User: The target is a fibronectin type-III domain-containing protein from Oscillospiraceae.

Target sequence: MLKPKDGYSFSSETVITVNGEKVSAPFVGGSMYIPAVKTITMPTLIAIDVVEINDVTVSFKDGDKPVFTGKVPDGANYAYRCEWWELDSKTGAMSTDFGNFYENRITAFEAGKTYHYGVYVTTYGDVGNVRYIFTPDTKLKINGEFVNYTRYEGDESDGSDSTMWVLTDLTMTPEESTPQKHSFLDWFINLFTKVVKWVIDFIGKVC

Starting minibinder: MPRRVRGLRMRDDDGRELHLFKVFDEDGRLVFAILDAAPTPPDDPRIAMAFFDADGNVVASENRGIDDAVFEAAIARARR

Predicted structure:
Amino acid sequence: MLKPKDGYSFSSETVITVNGEKVSAPFVGGSMYIPAVKTITMPTLIAIDVVEINDVTVSFKDGDKPVFTGKVPDGANYAYRCEWWELDSKTGAMSTDFGNFYENRITAFEAGKTYHYGVYVTTYGDVGNVRYIFTPDTKLKINGEFVNYTRYEGDESDGSDSTMWVLTDLTMTPEESTPQKHSFLDWFINLFTKVVKWVIDFIGKVC
Amino acid sequence: MPRRVRGLRMRDDDGRELHLFKVFDEDGRLVFAILDAAPTPPDDPRIAMAFFDADGNVVASENRGIDDAVFEAAIARARR
């Protein structure tokens, strides 16, 4: 119990700190009682409206190794941690260079398969008296386009507003290899051959 | 089914916030845990991770810049 010195009084506006935290205490008969030894002032919560991930590499060809270039804007109130492409829950590639949690790590993308983009971002911890949080209304924008996402479930209340660990509806299907192989040269030769055949057939008819 | 990921806050001995993520397979078994320092300076990322076998033993781990005692505590918490 704290009592003011003679000639002084406490008021409802008096700020008392315990362990560096501000506390509220009721007044009883000119005396102030601290009803809890550790009453902690909650930070002001500020909701993040939009998470932006920019410069994400979204174009790959058959056989390409994964490349990760995503970043957040300078000065963002959230931090980029990693990104990935996922074929299924066991098969994917992550930007981190260790501990990729996919059982089947992708070392080369395959034409004809569709991969989904995932990203992990966090808020910062408390910054002064402010805490930035993610909410169910937080939107995700990748390379300037809004995407839908499914949040990997965080069922611990203590961490669910500081992380976005999400799988998005942004997809990538690699193209066939460039045509020093078969497809571009075959396409070009086929197109050229059709044009030449048409010309020859036309000349033969007028002649 | 998507894998389940459970997240929770921890603090290191200096009071810095860490995020523990537990990744579970479709049968509900813990297969992977990540401990991540947030906020992390861009030039000093701190992350540690552990893989688990079917019996819950750590079969592989890596630690980049997280205190070993904090990482051991995170592994113990991940198993709960």

Advisor: All structures and outcomes here are computed predictions, untested by experiment.

User: Suppose the binder gets tyrosine in place of Phe21, glycine in place of Ala37 and leucine in place of Glu62. These strand residues respectively meet the target's Tyr120 and Thr163, graze Arg81 and touch Phe98. Is that an upgrade?

Advisor: No, a predicted downgrade. No reliable binding arrangement emerges, so contacts cannot explain it. The starting sequence remains the working design.

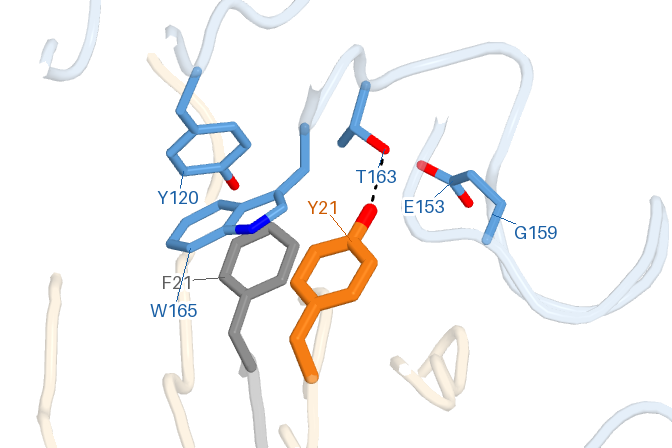
Tyrosine replacing Phe21 near target Tyr120, Thr163 and Trp165, with the old side chain gray, the new orange and the target blue. These views use one predicted model apiece and draw its polar contacts as dashes; the description keeps to bonds found in a majority of the models.

User: Does threonine in place of Gly7, with arginine in place of Glu62, improve or worsen binding? Gly7, on the first strand, only brushes the target's Glu156, while Glu62 rests against Phe98.

Advisor: It improves predicted binding, and both swaps join the working design. The binder shifts, and Thr7 hydrogen-bonds to the target's Glu153 and, through its backbone, to Ser157 and Asp158. Arg62 forms a salt bridge with Asp97. A hydroxyl and a positive charge plausibly suit these acidic loops.

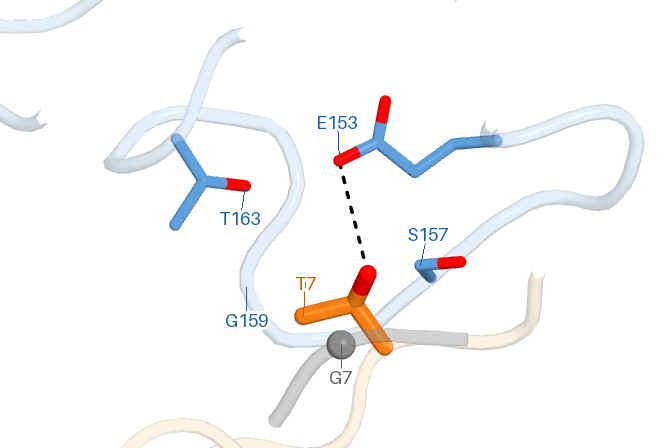
Threonine replacing Gly7 near target Glu153, Ser157 and Gly159.

User: Next come valine in place of Thr7, tyrosine in place of Phe32 and glutamate in place of Asp36. Thr7 makes those bonds; on the third strand, Phe32 touches the target's Phe101 and Asp36 bonds to Arg81 and Tyr120. Is the binder less sticky?

Advisor: Yes, it is predicted to be less sticky, so these are dropped. Glu36 keeps the same partners and Tyr32 adds a bond to Phe101's backbone. Val7, similar to threonine in shape but without a hydroxyl, loses the hydrogen bonds, which may be the cost.

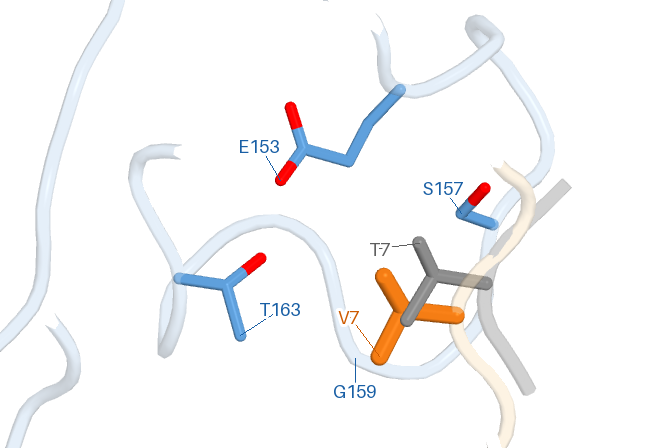
Valine replacing Thr7 near target Glu153, Ser157 and Gly159.

User: Would ordering isoleucine in place of Val5 and histidine in place of Phe51 give me a better binder? Val5 pairs backbones with the target's Tyr152 and touches Glu153; Phe51, on the fourth strand, now skims Asn100.

Advisor: Yes, a better binder by prediction, and both carry forward. Ile5 adds a backbone bond to the target's Gly154 and reaches Trp165, while His51 has no lasting partner. The larger hydrophobic side chain probably fills that aromatic patch better, even as binder Arg62 loses its salt bridge.

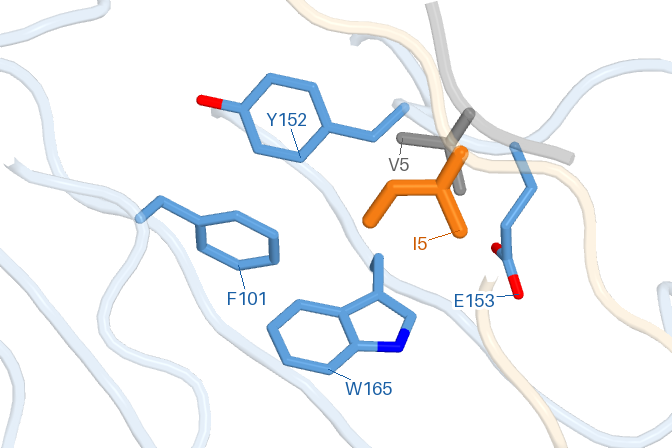
Isoleucine replacing Val5 near target Tyr152, Glu153 and Trp165.

User: Is binding better or worse with glutamine in place of Arg3, asparagine in place of Arg9 and aspartate in place of Glu26? Loop residue Arg3 bonds to the target's Ser89 and Phe101, Arg9 to Asp158, Asp161 and Ser162, and Glu26, in another loop, grazes Ser89.

Advisor: Worse, as modelled, so none stays. Asp26 gains a salt bridge with the target's Lys90 and Gln3 bonds to Glu153's backbone, but Asn9 merely touches Ser160, and binder Ile5 loses its backbone pairing. Removing positive charge beside an acidic loop is a likely cause.

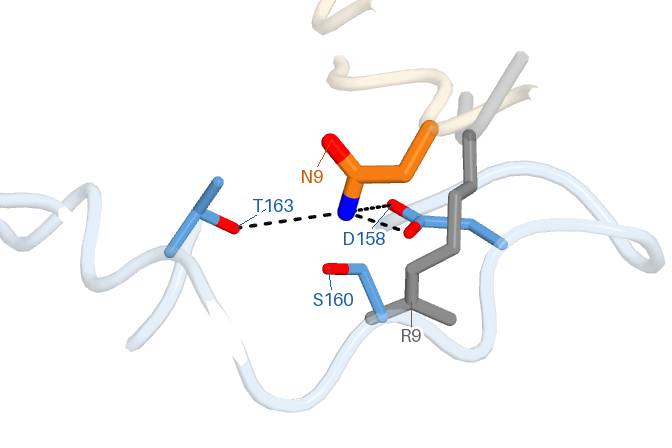
Asparagine replacing Arg9 near target Asp158, Ser160 and Thr163, with the old binder overlaid on the new pose.

User: Suppose we use valine in place of Ile5, tyrosine in place of Phe21 and alanine in place of Pro39. Ile5 and Phe21 both touch the target's Trp165, and Pro39, in a loop, lies against Ala79 and Tyr124. An upgrade?

Advisor: No, a computed downgrade; the working design stands. Val5 still reaches the target's Trp165 and Tyr21 adds a hydrogen bond to Tyr120, but Ala39 hardly meets Tyr124, and binder Thr7 loses its bond to Glu153. Thinner packing may outweigh the added bond.

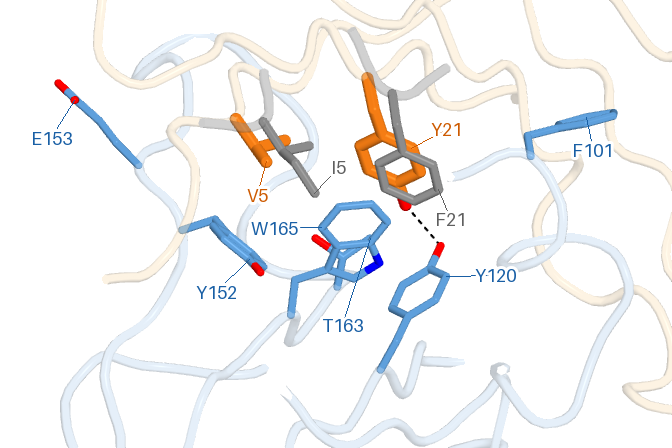
Valine replacing Ile5 and tyrosine replacing Phe21 near target Tyr120, Tyr152 and Trp165.

User: Do valine in place of Arg6, valine in place of Glu26 and leucine in place of Asp36 improve or worsen binding? The first two make only glancing contacts; Asp36 bonds to the target's Arg81 and Tyr120.

Advisor: They greatly worsen predicted binding and are discarded. The binder finds no dependable placement. Leucine cannot make aspartate's polar bonds, making it a suspect, though all three swaps trade charge for hydrophobic surface.

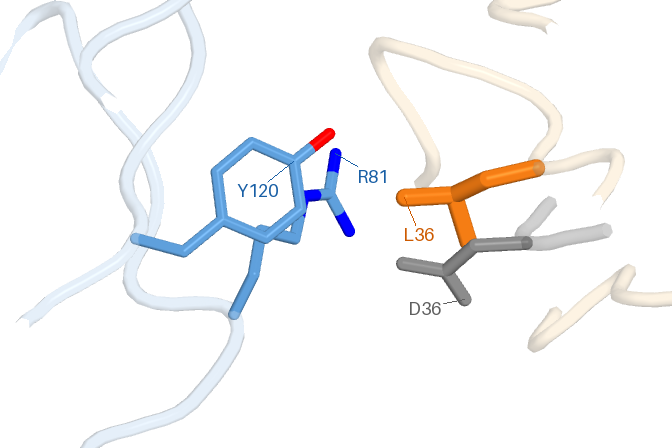
Leucine replacing Asp36 near target Arg81 and Tyr120.

User: Take phenylalanine in place of Val23, phenylalanine in place of Ile34 and methionine in place of Ile47. These strand residues respectively touch the target's Phe101, brush Gly99 and touch Phe98. Is the binder less sticky?

Advisor: No, it is predicted to be stickier, and all three are kept. Both new rings reach the target's Trp165, with Phe23 also on Phe101 and Phe34 joining Met47 on Phe98. The binder shifts, and its Met1 settles against Trp84 and Tyr102 and pairs backbones with Ser89. Larger nonpolar groups probably cover this aromatic surface more fully.

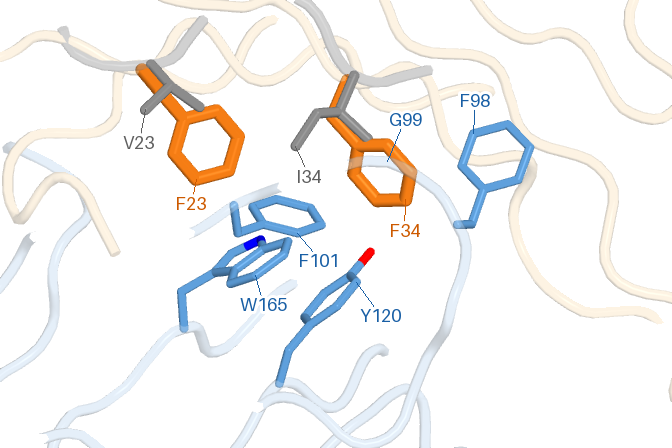
Phenylalanines replacing Val23 and Ile34 near target Phe98, Phe101 and Trp165.

User: Would arginine in place of Leu8 and tryptophan in place of Gly15 give a better binder? Both sit on strands, Leu8 just skimming the target's Asp158 and Gly15 without a steady partner.

Advisor: No, a much worse one by prediction, so neither stays. Neither new residue holds a target contact, and the binder shifts. The contacts explain little; the swaps may disturb the binder's own sheet.

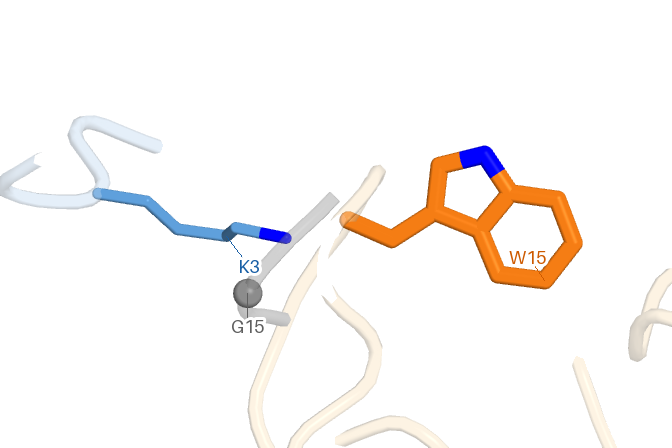
Tryptophan replacing Gly15, shown with target Lys3 and the old binder overlaid on the new pose.

User: Is binding better or worse with lysine in place of Pro2, valine in place of Arg3 and glutamine in place of Pro39? Pro2 grazes the target's Ser89, Phe101 and Tyr152, Arg3 now pairs with Glu86, and Pro39 touches Ala79, Thr122 and Tyr124.

Advisor: Far worse, as computed, and they are set aside. Gln39 bonds to the backbone of the target's Tyr124, but Val3 cannot keep the salt bridge, Lys2 makes little contact, and binder Met1 leaves Trp84, Ser89 and Trp165. A loosened N-terminus seems the likely problem.

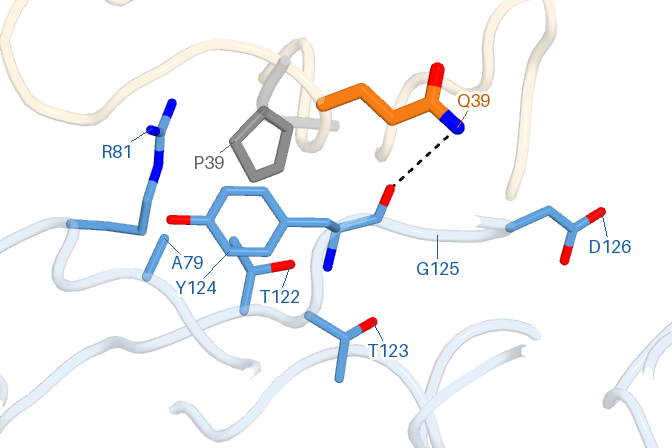
Glutamine replacing Pro39 near target Ala79, Thr122 and Tyr124.

User: Suppose lysine in place of Pro2 and valine in place of Arg3 come with serine in place of Thr40, a loop residue with no steady target contact. An upgrade?

Advisor: No, a large predicted downgrade, also dropped. Ser40 finds no partner, and although Lys2 touches the target's Ser89, binder Met1 again loses Trp84 and its backbone pairing. The repeat points toward the shared N-terminal swaps without separating them.

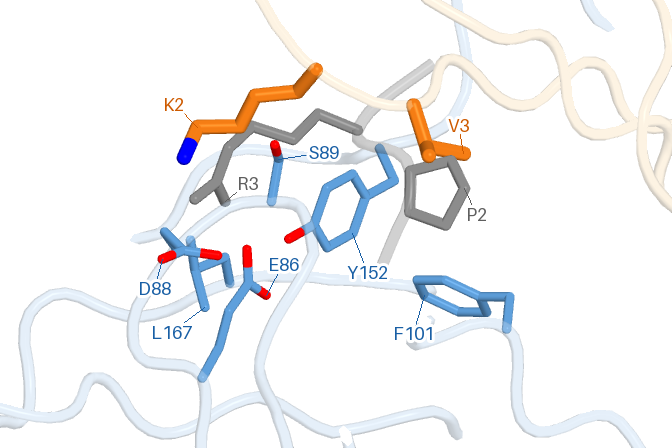
Lysine replacing Pro2 and valine replacing Arg3 near target Glu86, Ser89 and Tyr152.

User: Do serine in place of Phe21, aspartate in place of Ala37 and glutamine in place of Pro39 improve or worsen binding? Phe21 touches the target's Tyr120, Thr163 and Trp165, Ala37 brushes Arg81, and Pro39 meets Ala79, Thr122 and Tyr124.

Advisor: They improve modelled binding and enter the working design. Ser21 hydrogen-bonds to the target's Trp165, Asp37's backbone bonds to Arg81, and Gln39 makes only light contact. Binder Asp36 loses its salt bridge, while Phe34 gains Tyr120. The small serine may make room for that ring, though no swap is isolated.

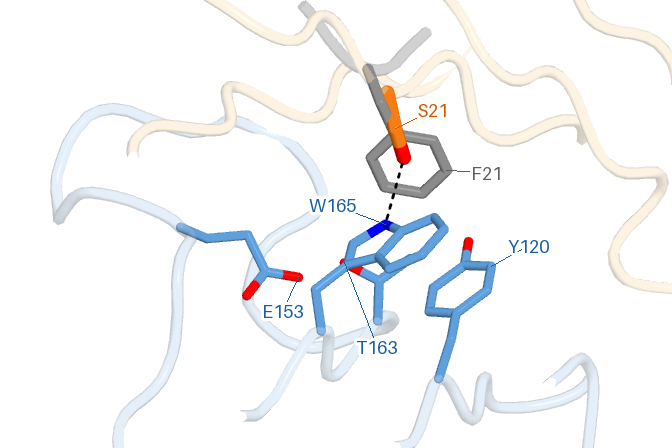
Serine replacing Phe21 near target Tyr120, Thr163 and Trp165.

User: With lysine in place of Pro2, which skims the target's Ser89 and Tyr152, and serine in place of Met49, which lies on Phe98 and Gly99, is the binder less sticky?

Advisor: Yes, less sticky in the prediction, so both are dropped. Ser49, on the fourth strand, still touches the target's Phe98 and bonds to its backbone. Binder Met1 comes away from Trp84 and Ser89, as in the earlier Lys2 rounds, suggesting that proline's rigidity positions it.

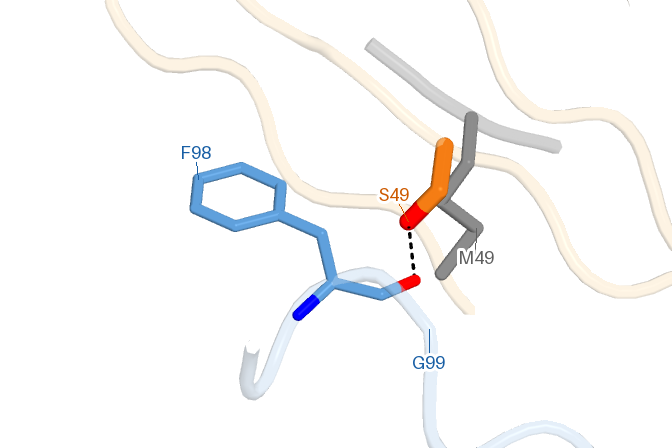
Serine replacing Met49 near target Phe98 and Gly99.

User: Would lysine in place of Phe32, serine in place of Thr40 and leucine in place of Phe71 give a better binder? Phe32 touches the target's Phe101, Thr40's backbone now bonds to Arg81, and Phe71, in the helix, has no steady target contact.

Advisor: No, a predicted equivalent, so the working design stands. Lys32 trades ring contact for a bond to the backbone of the target's Asn100, Ser40 adds a side-chain bond to Arg81, and Leu71 stays uninvolved. Gains and losses may cancel.

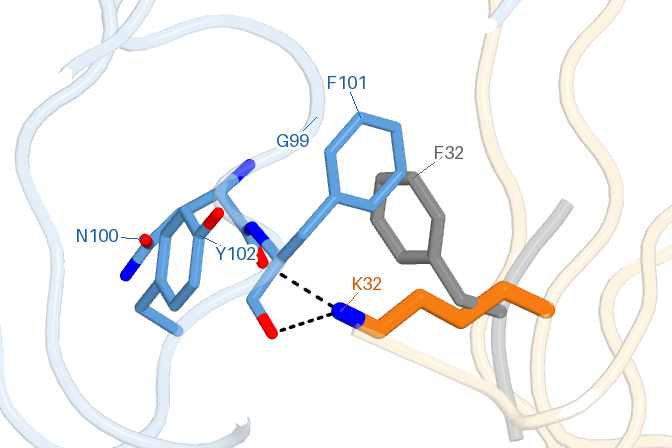
Lysine replacing Phe32 near target Asn100 and Phe101.

User: Is binding better or worse with serine in place of Thr40, beside the target's Arg81, and serine in place of Met49, on Phe98 and Gly99?

Advisor: Neither; predicted binding looks about equal, and they are not adopted. Ser40 again bonds to the target's Arg81, and Ser49 exchanges packing for a bond to Phe98's backbone. Ser49 thus seems tolerable, which strengthens the case against Lys2.

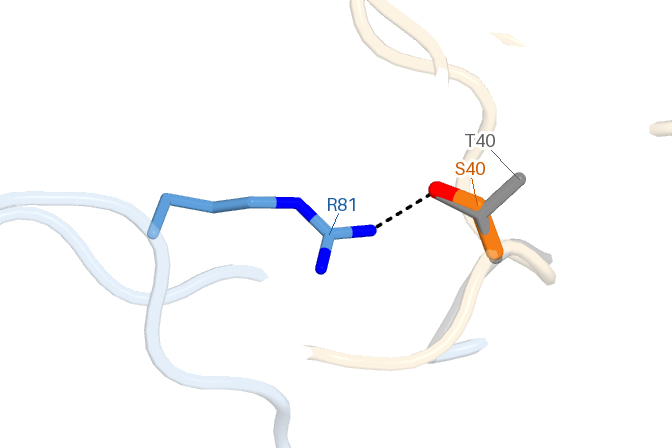
Serine replacing Thr40 near target Arg81.

User: Suppose we take just lysine in place of Phe32, against the target's Phe101, and serine in place of Thr40, by Arg81. An upgrade?

Advisor: No, more of a wash as computed, so neither is kept. Lys32 touches the target's Phe101 and bonds to the Gly99 and Asn100 backbones, while Ser40 bonds to Arg81. The result matches the version with Leu71, so that helix swap appears unimportant.

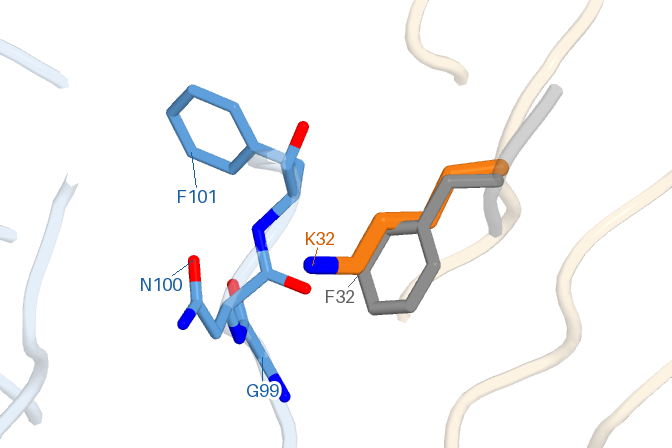
Lysine replacing Phe32 near target Gly99, Asn100 and Phe101.

User: Which design is best overall, and what does this target want?

Advisor: The best comes from the round introducing Ser21, Asp37 and Gln39, and also carries Ile5, Thr7, Phe23, Phe34, Met47, His51 and Arg62. Its interface is confidently modelled, and it is predicted to bind far better than the start.

Final sequence: MPRRIRTLRMRDDDGRELHLSKFFDEDGRLVFAFLDDAQTPPDDPRMAMAHFDADGNVVASRNRGIDDAVFEAAIARARR

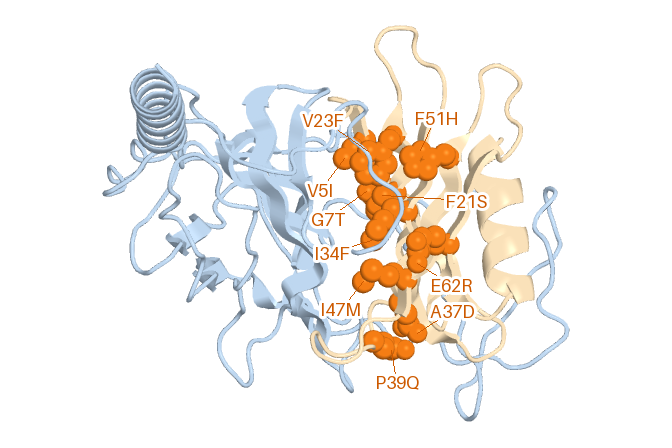
The final complex, with the target pale blue, the binder pale orange and side chains changed from the start as orange spheres.

The predictions favor covering the target's Phe98, Phe101, Tyr120, Tyr152 and Trp165 with sizable nonpolar side chains: binder Ile5, Phe23, Phe34 and Met47, alongside a small Ser21. They favor a first strand that bonds along the target's acidic loop from Tyr152 to Ser162, with threonine at binder position 7 and arginine at 9. At the N-terminus, they favor Met1 against the target's Trp84, followed by Pro2 and by Arg3 paired with Glu86. Binder Asp36 and the backbone after it supply polar partners for the target's Tyr120 and Arg81, while binder positions 32, 40, 49 and 71 look tolerant.

Since swaps came in groups, the cautions are inferences. The predictions disfavor disturbing the binder's N-terminus, stripping polarity from positions 7 or 36, removing the charge at 9, tyrosine at 21, and arginine at 8 together with tryptophan at 15.